Designing a minibinder against a bacterial DUF503 protein

The target is a bacterial protein containing a DUF503 domain. Its binding site is mostly β-strand, with hydrophobic side chains bordered by small polar and acidic ones. The binder is a helical protein of 90 residues.

Target sequence: MIIGLLTLDIFIPEAGSLKSKRFVIRSLKDRLAKFNVSVAEDANNLWQRTTISIVCVTNDTSHLYSTFEKIKNLVLSEASIEVLKMDIELL

Starting binder sequence: DESRVTLEELERAVEAAYAVIKRAREAVRENGGDEEFERQLDEFAEMLERLLAEAKEKGEEVLEEARDEVNKGKVSVAIGIRRFRRRRAQ

Here is the predicted structure of the unmutated complex.
């Protein structure tokens, strides 16, 4: 079993409240649900920033990196967010 | 629908969570132990057993919530593993 952790630091320029941030993040999580990954937000009281952690567990290293590449492309295409930092680490 | 969770999907998610717990215990052992993190791992393992037992008894009505709790715990433990890896890299 190979465990990968993708960490995303996200800025949401149009968020005017914690409610609107949660809506944007929920929408992103729903789009990520089609991948075989676990997704969680690191909760905070900031309106426009959050950290999202994504875990992939697989027996196939190529599958892990392909999955993270697809997720990276999806997140970078999302008009409502800006990715400030992206980090991949094998655990 | 991809949003519907089956018992088989929950069982696979639990299996993956145990793999993460195993790696976390290795990381703790390699770094001289960490009583608080070990307690977190034990609590997560106990939660996995409880969620699976409830899903087998109650079926469809609890599967999505159980999957969400498994995923949240898996991510939390994975973040913990990263902390040990970064300590060793320094």
């Amino acid at each position: 079993m190979i465990i990968g952790l993708l960490t995303l630091d996200i800025f949401i320029p149009e968020a005017g409240s914690l409610k609107s941030k949660r809506f944007v993040i929920r929408s992103l999580k729903d789009r990520l649900a089609k991948f075989n990954v676990s997704v969680a937000e690191d909760a905070n009281n900031l309106w426009q920033r959050t950290t999202i952690s994504i875990v992939c567990v697989t027996n196939d290293t190529s599958h892990l990196y392909s999955t993270f590449e697809k997720i990276k492309n999806l997140v970078l295409s999302e008009a409502s967010i800006e990715v400030l930092k992206m980090d991949i680490e094998l655990l | 629908d991809e949003s519907r969770v089956t018992l088989e999907e929950l069982e696979r998610a639990v299996e993956a969570a145990y793999a993460v717990i195993k790696r976390a215990r290795e990381a703790v052992r390699e770094n001289g132990g960490d009583e608080e993190f070990e307690r977190q791992l034990d609590e997560f393992a106990e939660m996995l057993e409880r969620l699976l037992a409830e899903a087998k008894e109650k079926g469809e009505e609890v599967l999505e919530e159980a999957r969400d709790e498994v995923n949240k715990g898996k991510v939390s433990v994975a973040i913990g593993i990263r902390r040990f890896r970064r300590r060793r890299a320094q």

All structures and binding effects here are model predictions, and experiments might show otherwise.

At the start, the binder's helix 1 lies against target M1, I3, V57 and L91. Helix 3 reaches from target S38, A40 and V55 across L5 and T7 to the end of the chain, around E89 and L91. Each variant is made from the working design, the best so far. Target residues are labelled as such, and all others belong to the binder.

1. Next to the starting design, the N71->F/K74->E variant is predicted to bind far worse. Both original helix 3 residues hydrogen-bond to target S38. The variant adopts a different pose, with F71 against target L6, F68, E69 and I88. E74 forms a salt bridge with target K72 but also sits near the like charge of target E69. These contacts apparently cannot replace the original fit.

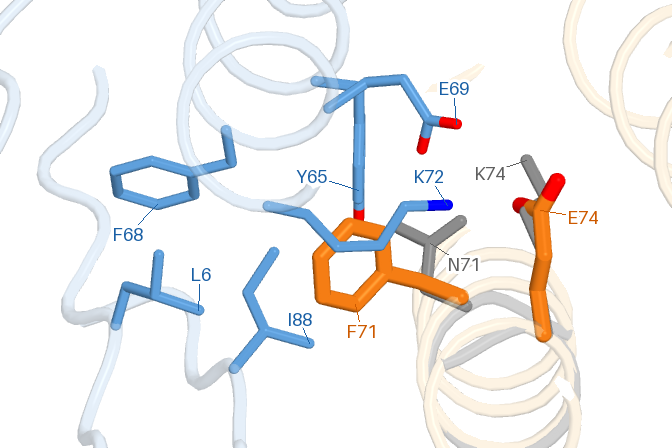
N71->F/K74->E near target L6, F68, E69, K72 and I88, with the old binder laid onto the new pose; old side chains are gray, new ones orange and target residues blue. Each close-up shows one of several predicted models, with close polar atoms joined by dashes; the text follows the consensus of the predictions, so the two can differ.

2. The modeled complex suggests that A19->G/R23->Q/I79->R greatly loosens binding. On helix 1, G19 only grazes target M1, where alanine rested. Q23 touches target M1 and I3 but lacks arginine's hold on the side chain and backbone of target L91. On helix 3, R79 gains a salt bridge to target D42 and a hydrogen bond to target S53, which seem too little to compensate.

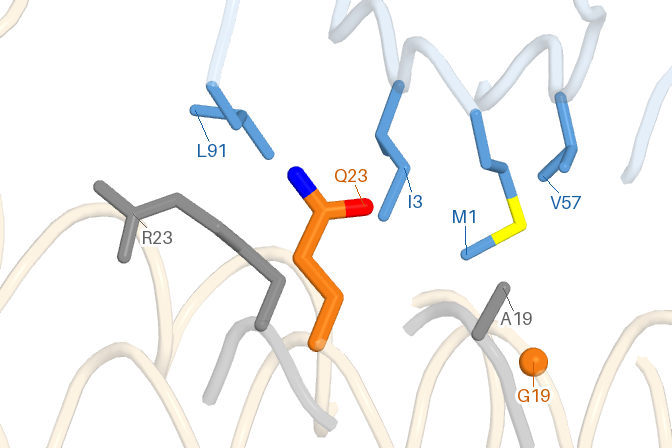
R23->Q and A19->G beside target M1, I3, V57 and L91.

3. For V75->I/R82->A, the computed result is a loss of binding relative to the working design. I75 keeps valine's contacts with target S38, A40 and V55 and adds target V39. A82, however, is too short to lie along target L5 and E89 as arginine does, and cannot hydrogen-bond to target T7. That truncation is the likelier cause.

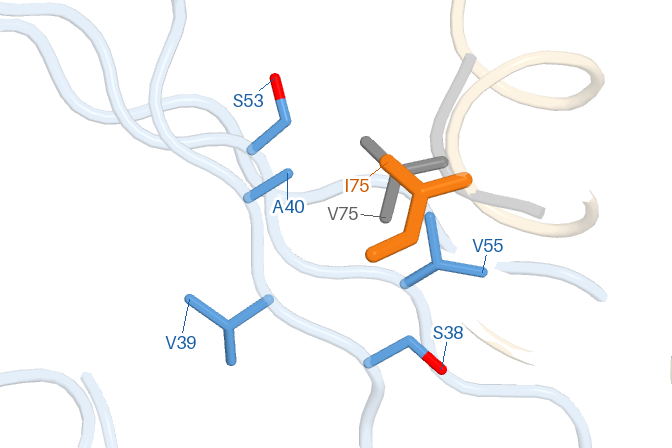
V75->I among target S38, V39, A40, S53 and V55.

4. Predicted binding after V20->L/N71->M/I81->L is far worse than that of the working design. The original residues meet target I3, S38 and L91, respectively. The replacements are all hydrophobic but differ in length or branching, which could disturb a close fit. The variant cannot be placed reliably, so contacts do not identify the cause.

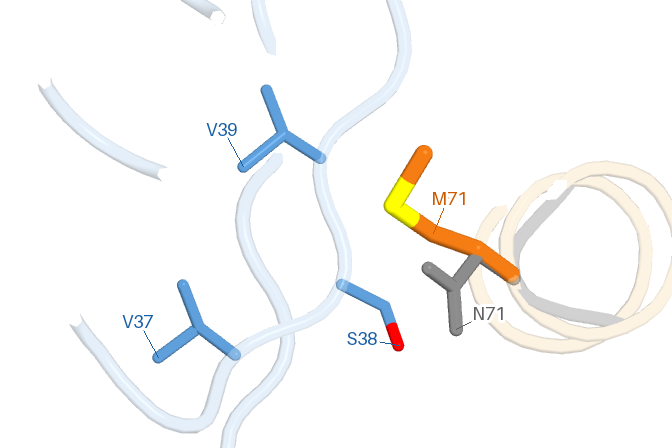
N71->M near target V37, S38 and V39, with the variant laid onto the earlier design's pose.

5. The K74->E/A78->H variant is expected to bind far worse than the working design. K74 ordinarily bonds to target S38 and leans on target V55, while A78 sits just within reach of target L5, V55 and L91. Charge reversal at 74, or a bulky polar ring over that hydrophobic patch, might be responsible, but no dependable pose emerges to test either idea.

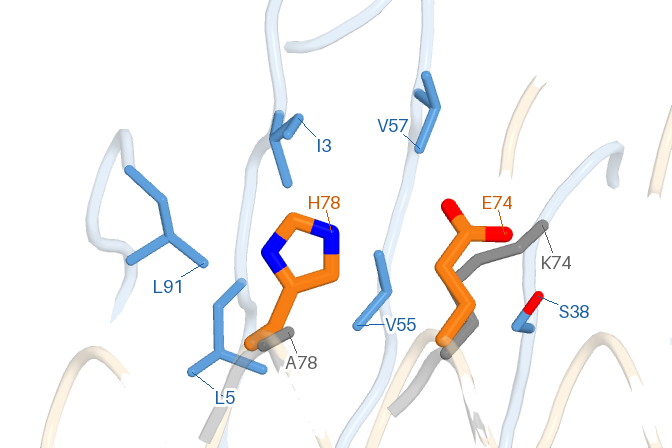
K74->E/A78->H near target I3, L5, S38, V55 and L91, with the variant laid onto the earlier design's pose.

6. In the model, A19->L/N71->E/I81->M loosens binding. E71 preserves the hydrogen bond to target S38 and M81 still meets target L91, but L19 hardly reaches target M1. Although R82 gains a salt bridge to target E89, A16, R23 and K74 lose their packing against target V57, L91 and V55, respectively. The larger side chains may shift how the helices sit.

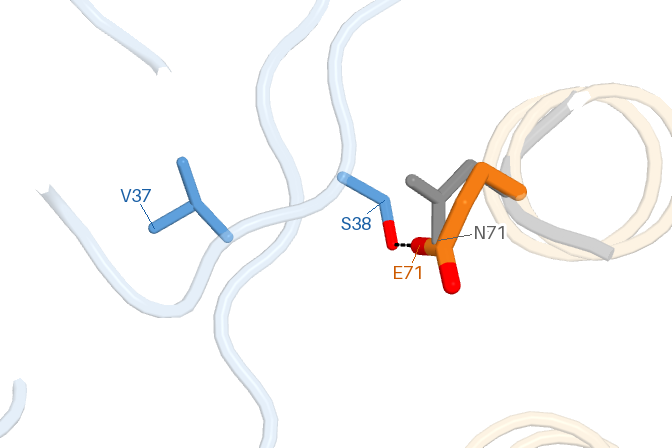
N71->E beside target V37 and S38.

7. With A78->L/I81->S/R86->K, the prediction is a large loss of binding. Leucine adds bulk facing target L5, V55 and L91, and serine removes a hydrophobic partner of target L91. Lysine keeps the charge with which R86 pairs with target D87 and E89, but has less reach. The variant's placement is too uncertain to separate these effects.

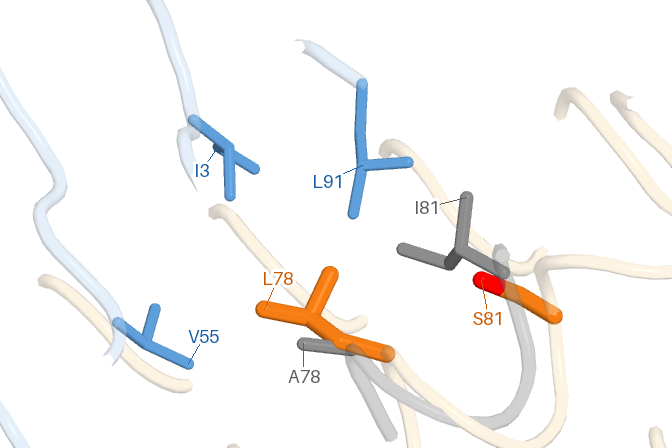
A78->L/I81->S near target I3, V55 and L91.

8. Modeled binding after A16->S/N31->D/I79->L is better than that of the working design. L79 settles against target L5, which isoleucine only brushed, perhaps because leucine branches farther from the backbone. S16 retains the contact with target V57, D31 has no lasting target contact, and A19 loses its packing against target M1. The improved hydrophobic fit at 79 is a plausible cause, though it is not tested alone. All three edits enter the working design.

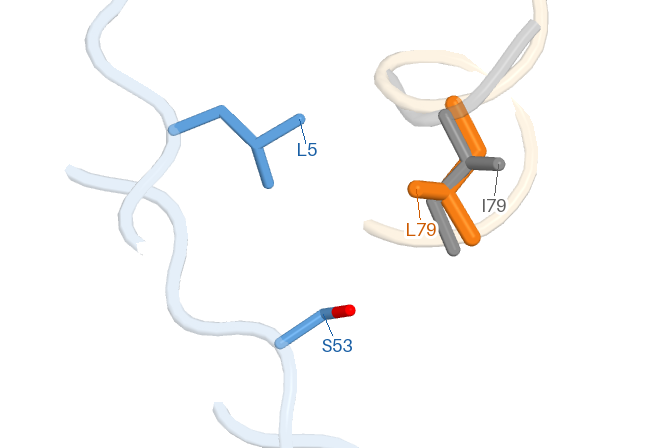
I79->L beside target L5 and S53.

9. Against this new working design, the A78->G/L79->R variant is predicted to bind far worse. R79 trades the hydrophobic contact with target L5 for a hydrogen bond to target S53. G78 remains marginal to the interface, and glycine may also destabilize helix 3. As in variant 2, a polar contact from arginine at 79 accompanies a large loss.

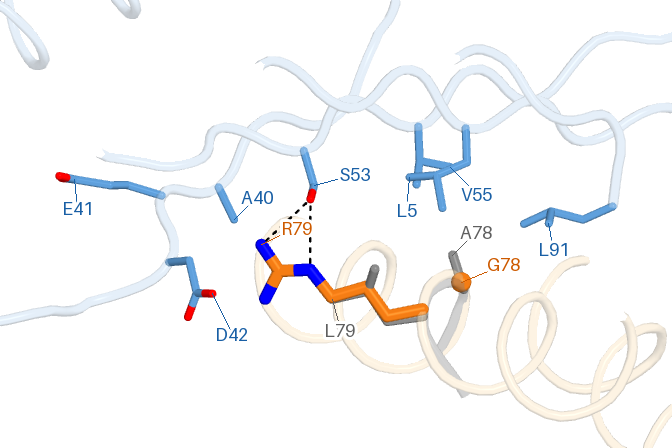
L79->R/A78->G near target L5, D42, S53, V55 and L91.

10. The calculation suggests that V75->R/R86->N greatly loosens binding, and it yields no trustworthy pose. V75 normally nestles against target S38, A40 and V55, a patch that probably has little room for a long, charged side chain. Asparagine at 86 also lacks the charge needed for salt bridges to target D87 and E89.

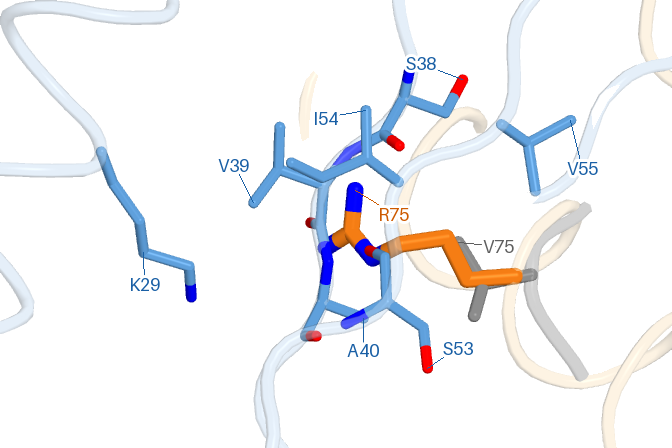
V75->R near target S38, A40, S53 and V55, with the variant laid onto the earlier design's pose.

11. For A13->L/R85->L, the computed result is a gain in binding over the working design. L85 keeps arginine's packing against target L91 while giving up a hydrogen bond to that residue's backbone. On helix 1, L13 comes into light contact with target S38, and R23 loses a bond to the backbone of target M1. A nonpolar neighbor may suit target L91 better, although either edit could supply the gain. Both are carried forward.

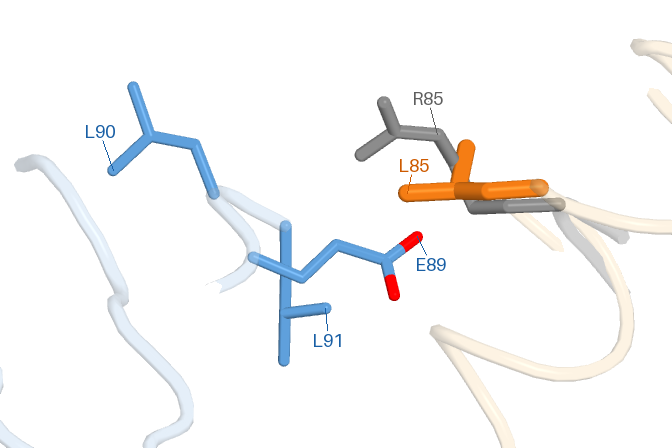
R85->L beside target E89, L90 and L91.

12. Predicted binding after E2->P/E46->A/N71->S is about on par with that of the working design. Positions 2, in a loop, and 46, in helix 2, make no persistent target contact before or after. S71 still touches target S38 but no longer hydrogen-bonds to it, which suggests that this bond is dispensable. The edits are not retained.

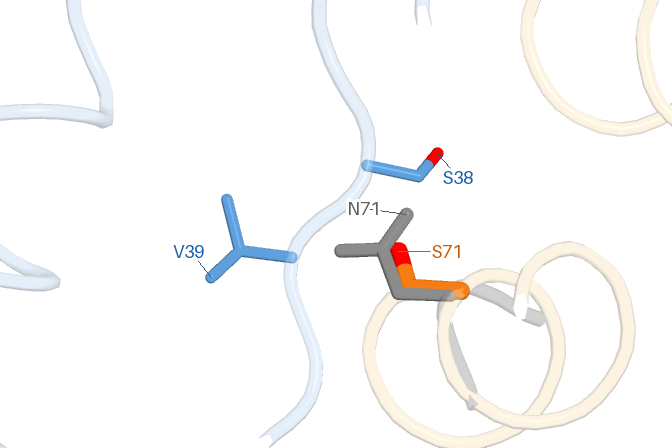
N71->S beside target S38 and V39.

13. Next to the working design, the R23->I/A78->V/R83->D variant is expected to bind worse. V78 makes fuller contact than alanine, meeting target I3, L5 and V55, and position 83 stays clear of the target. But I23 touches target M1 and I3 without holding target L91, S16 leaves target V57, and R82 loses its bond to target T7. Filling the space at 78 may come at its neighbors' expense.

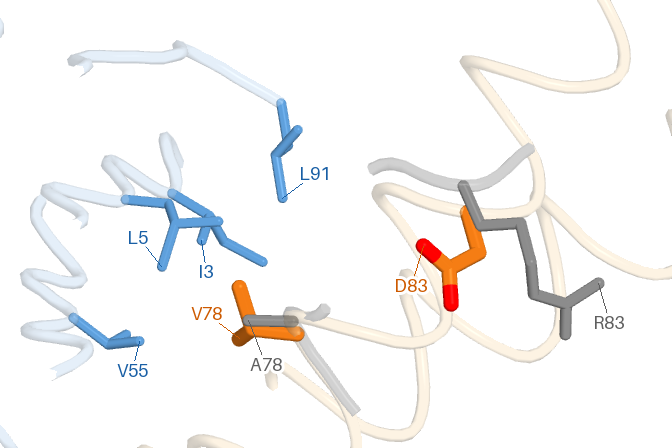
A78->V/R83->D, with target I3, L5, V55 and L91.

14. The modeled complex suggests that R82->A/L85->Y/R86->K loosens binding. Y85 stays against target L91 and adds a hydrogen bond to its backbone. A82, though, again gives up the bond to target T7 and most contact with target L5 and E89, while K86 fails to keep the salt bridge to target E89. Positive charge alone seems insufficient to preserve that pairing.

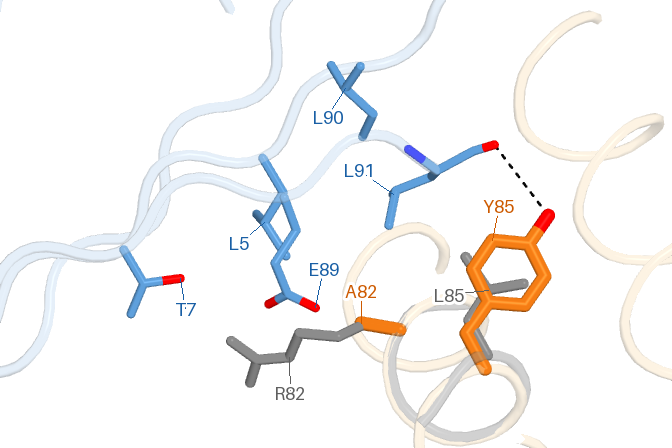
R82->A/L85->Y near target L5, T7, E89, L90 and L91.

15. For L13->A/A78->S/R86->Y, the prediction is a large loss of binding relative to the working design. The edits shorten the leucine near target S38, put a hydroxyl beside target L5, V55 and L91, and remove a charged partner of target E89. With no reliable model of the bound variant, the cause remains open.

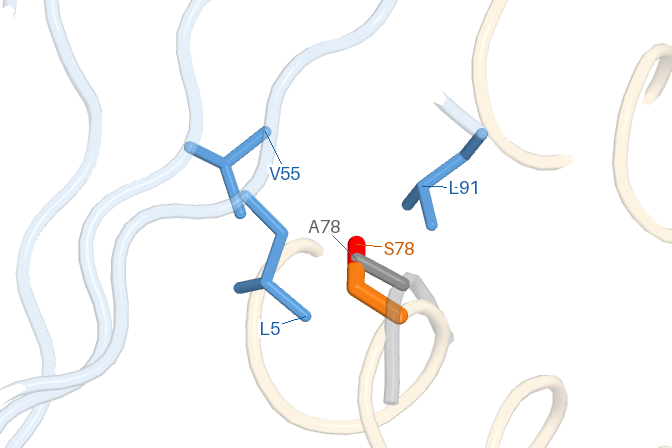
A78->S near target L5, V55 and L91, with the variant laid onto the earlier design's pose.

16. Computed binding after V20->S/I21->V is worse than that of the working design. Valine at 20 rests on target I3, whereas the smaller, polar serine only skims target I3 and V57. Position 21 has no regular target contact in either form. A19 and A78 move against target M1 and V55, respectively, but this apparently does not repay the lost hydrophobic contact.

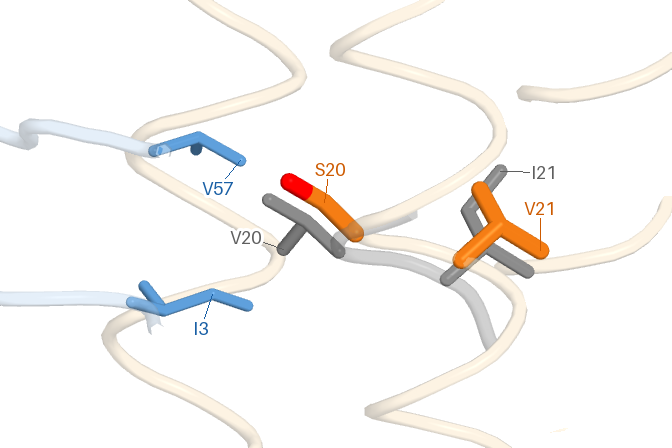
V20->S/I21->V, with target I3 and V57.

17. The R82->N/L85->I/R86->M variant is predicted to bind worse than the working design. Packing largely survives, with N82 against target L5, E89 and L91, I85 against target L91, and M86 against target E89. The hydrogen bond to target T7 and the salt bridge to target E89 both disappear, suggesting that the arginines contribute more than bulk.

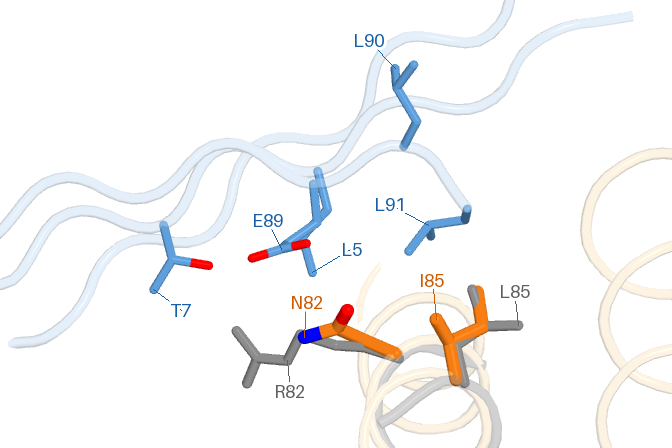
R82->N/L85->I near target L5, T7, E89, L90 and L91.

18. In the model, K74->H/L85->K greatly loosens binding. H74 lies against target S38 and V55 but loses lysine's hydrogen bond to target S38. K85 still meets target L91 and bonds to the backbone of target L90, yet it returns a charge to this hydrophobic contact. A78 gains packing against target V55 while L79 slips off target L5. Either edit could account for the loss.

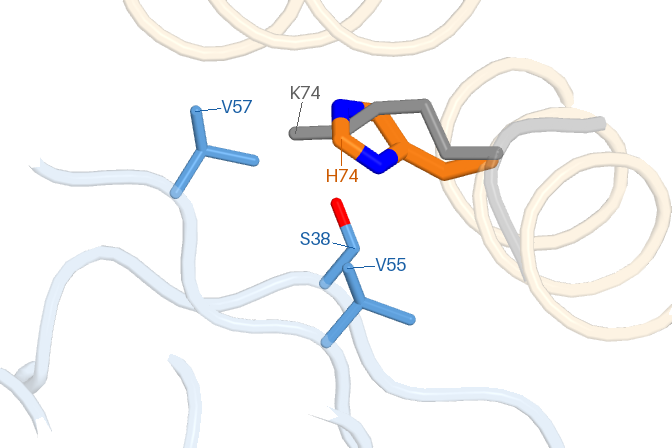
K74->H beside target S38, V55 and V57.

The best design overall is variant 11, which carries A13->L/A16->S/N31->D/I79->L/R85->L. It is predicted to bind far better than the starting design, and its interface is modeled with confidence.

Final binder sequence: DESRVTLEELERLVESAYAVIKRAREAVREDGGDEEFERQLDEFAEMLERLLAEAKEKGEEVLEEARDEVNKGKVSVALGIRRFLRRRAQ

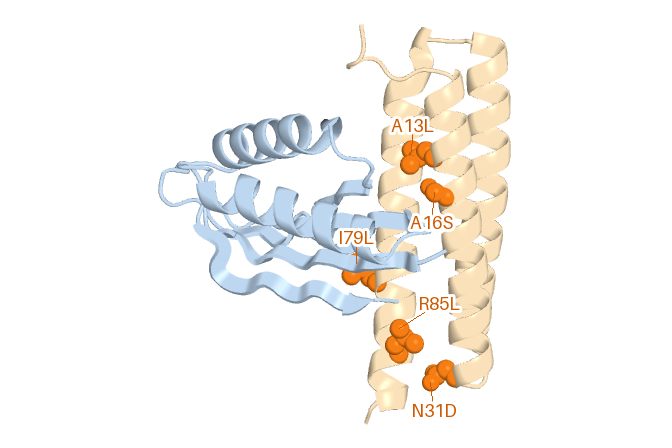
The final complex, with the target in pale blue, the binder in pale orange and side chains that differ from the start as orange spheres.

For this target, the predictions favor a closely fitted hydrophobic center bordered by long, basic side chains. The center uses valine at 20 against target I3, valine at 75 against target A40 and V55, leucine at 79 against target L5, and isoleucine at 81 and leucine at 85 around target L91. A small residue at 16 meets target V57, and alanine remains preferred at 78. Around this center, R23 holds target I3 and L91, K74 bonds to target S38, R82 spans target L5 and E89 while bonding to target T7, and R86 pairs with target E89. Position 71 accepts either asparagine or serine.

The predictions disfavor arginine at 75 or 79, large hydrophobic residues at 71, serine at 20, and replacement of the basic residues at 23, 74, 82 and 86. Because every variant combines edits, these preferences are inferences, strongest where several variants agree.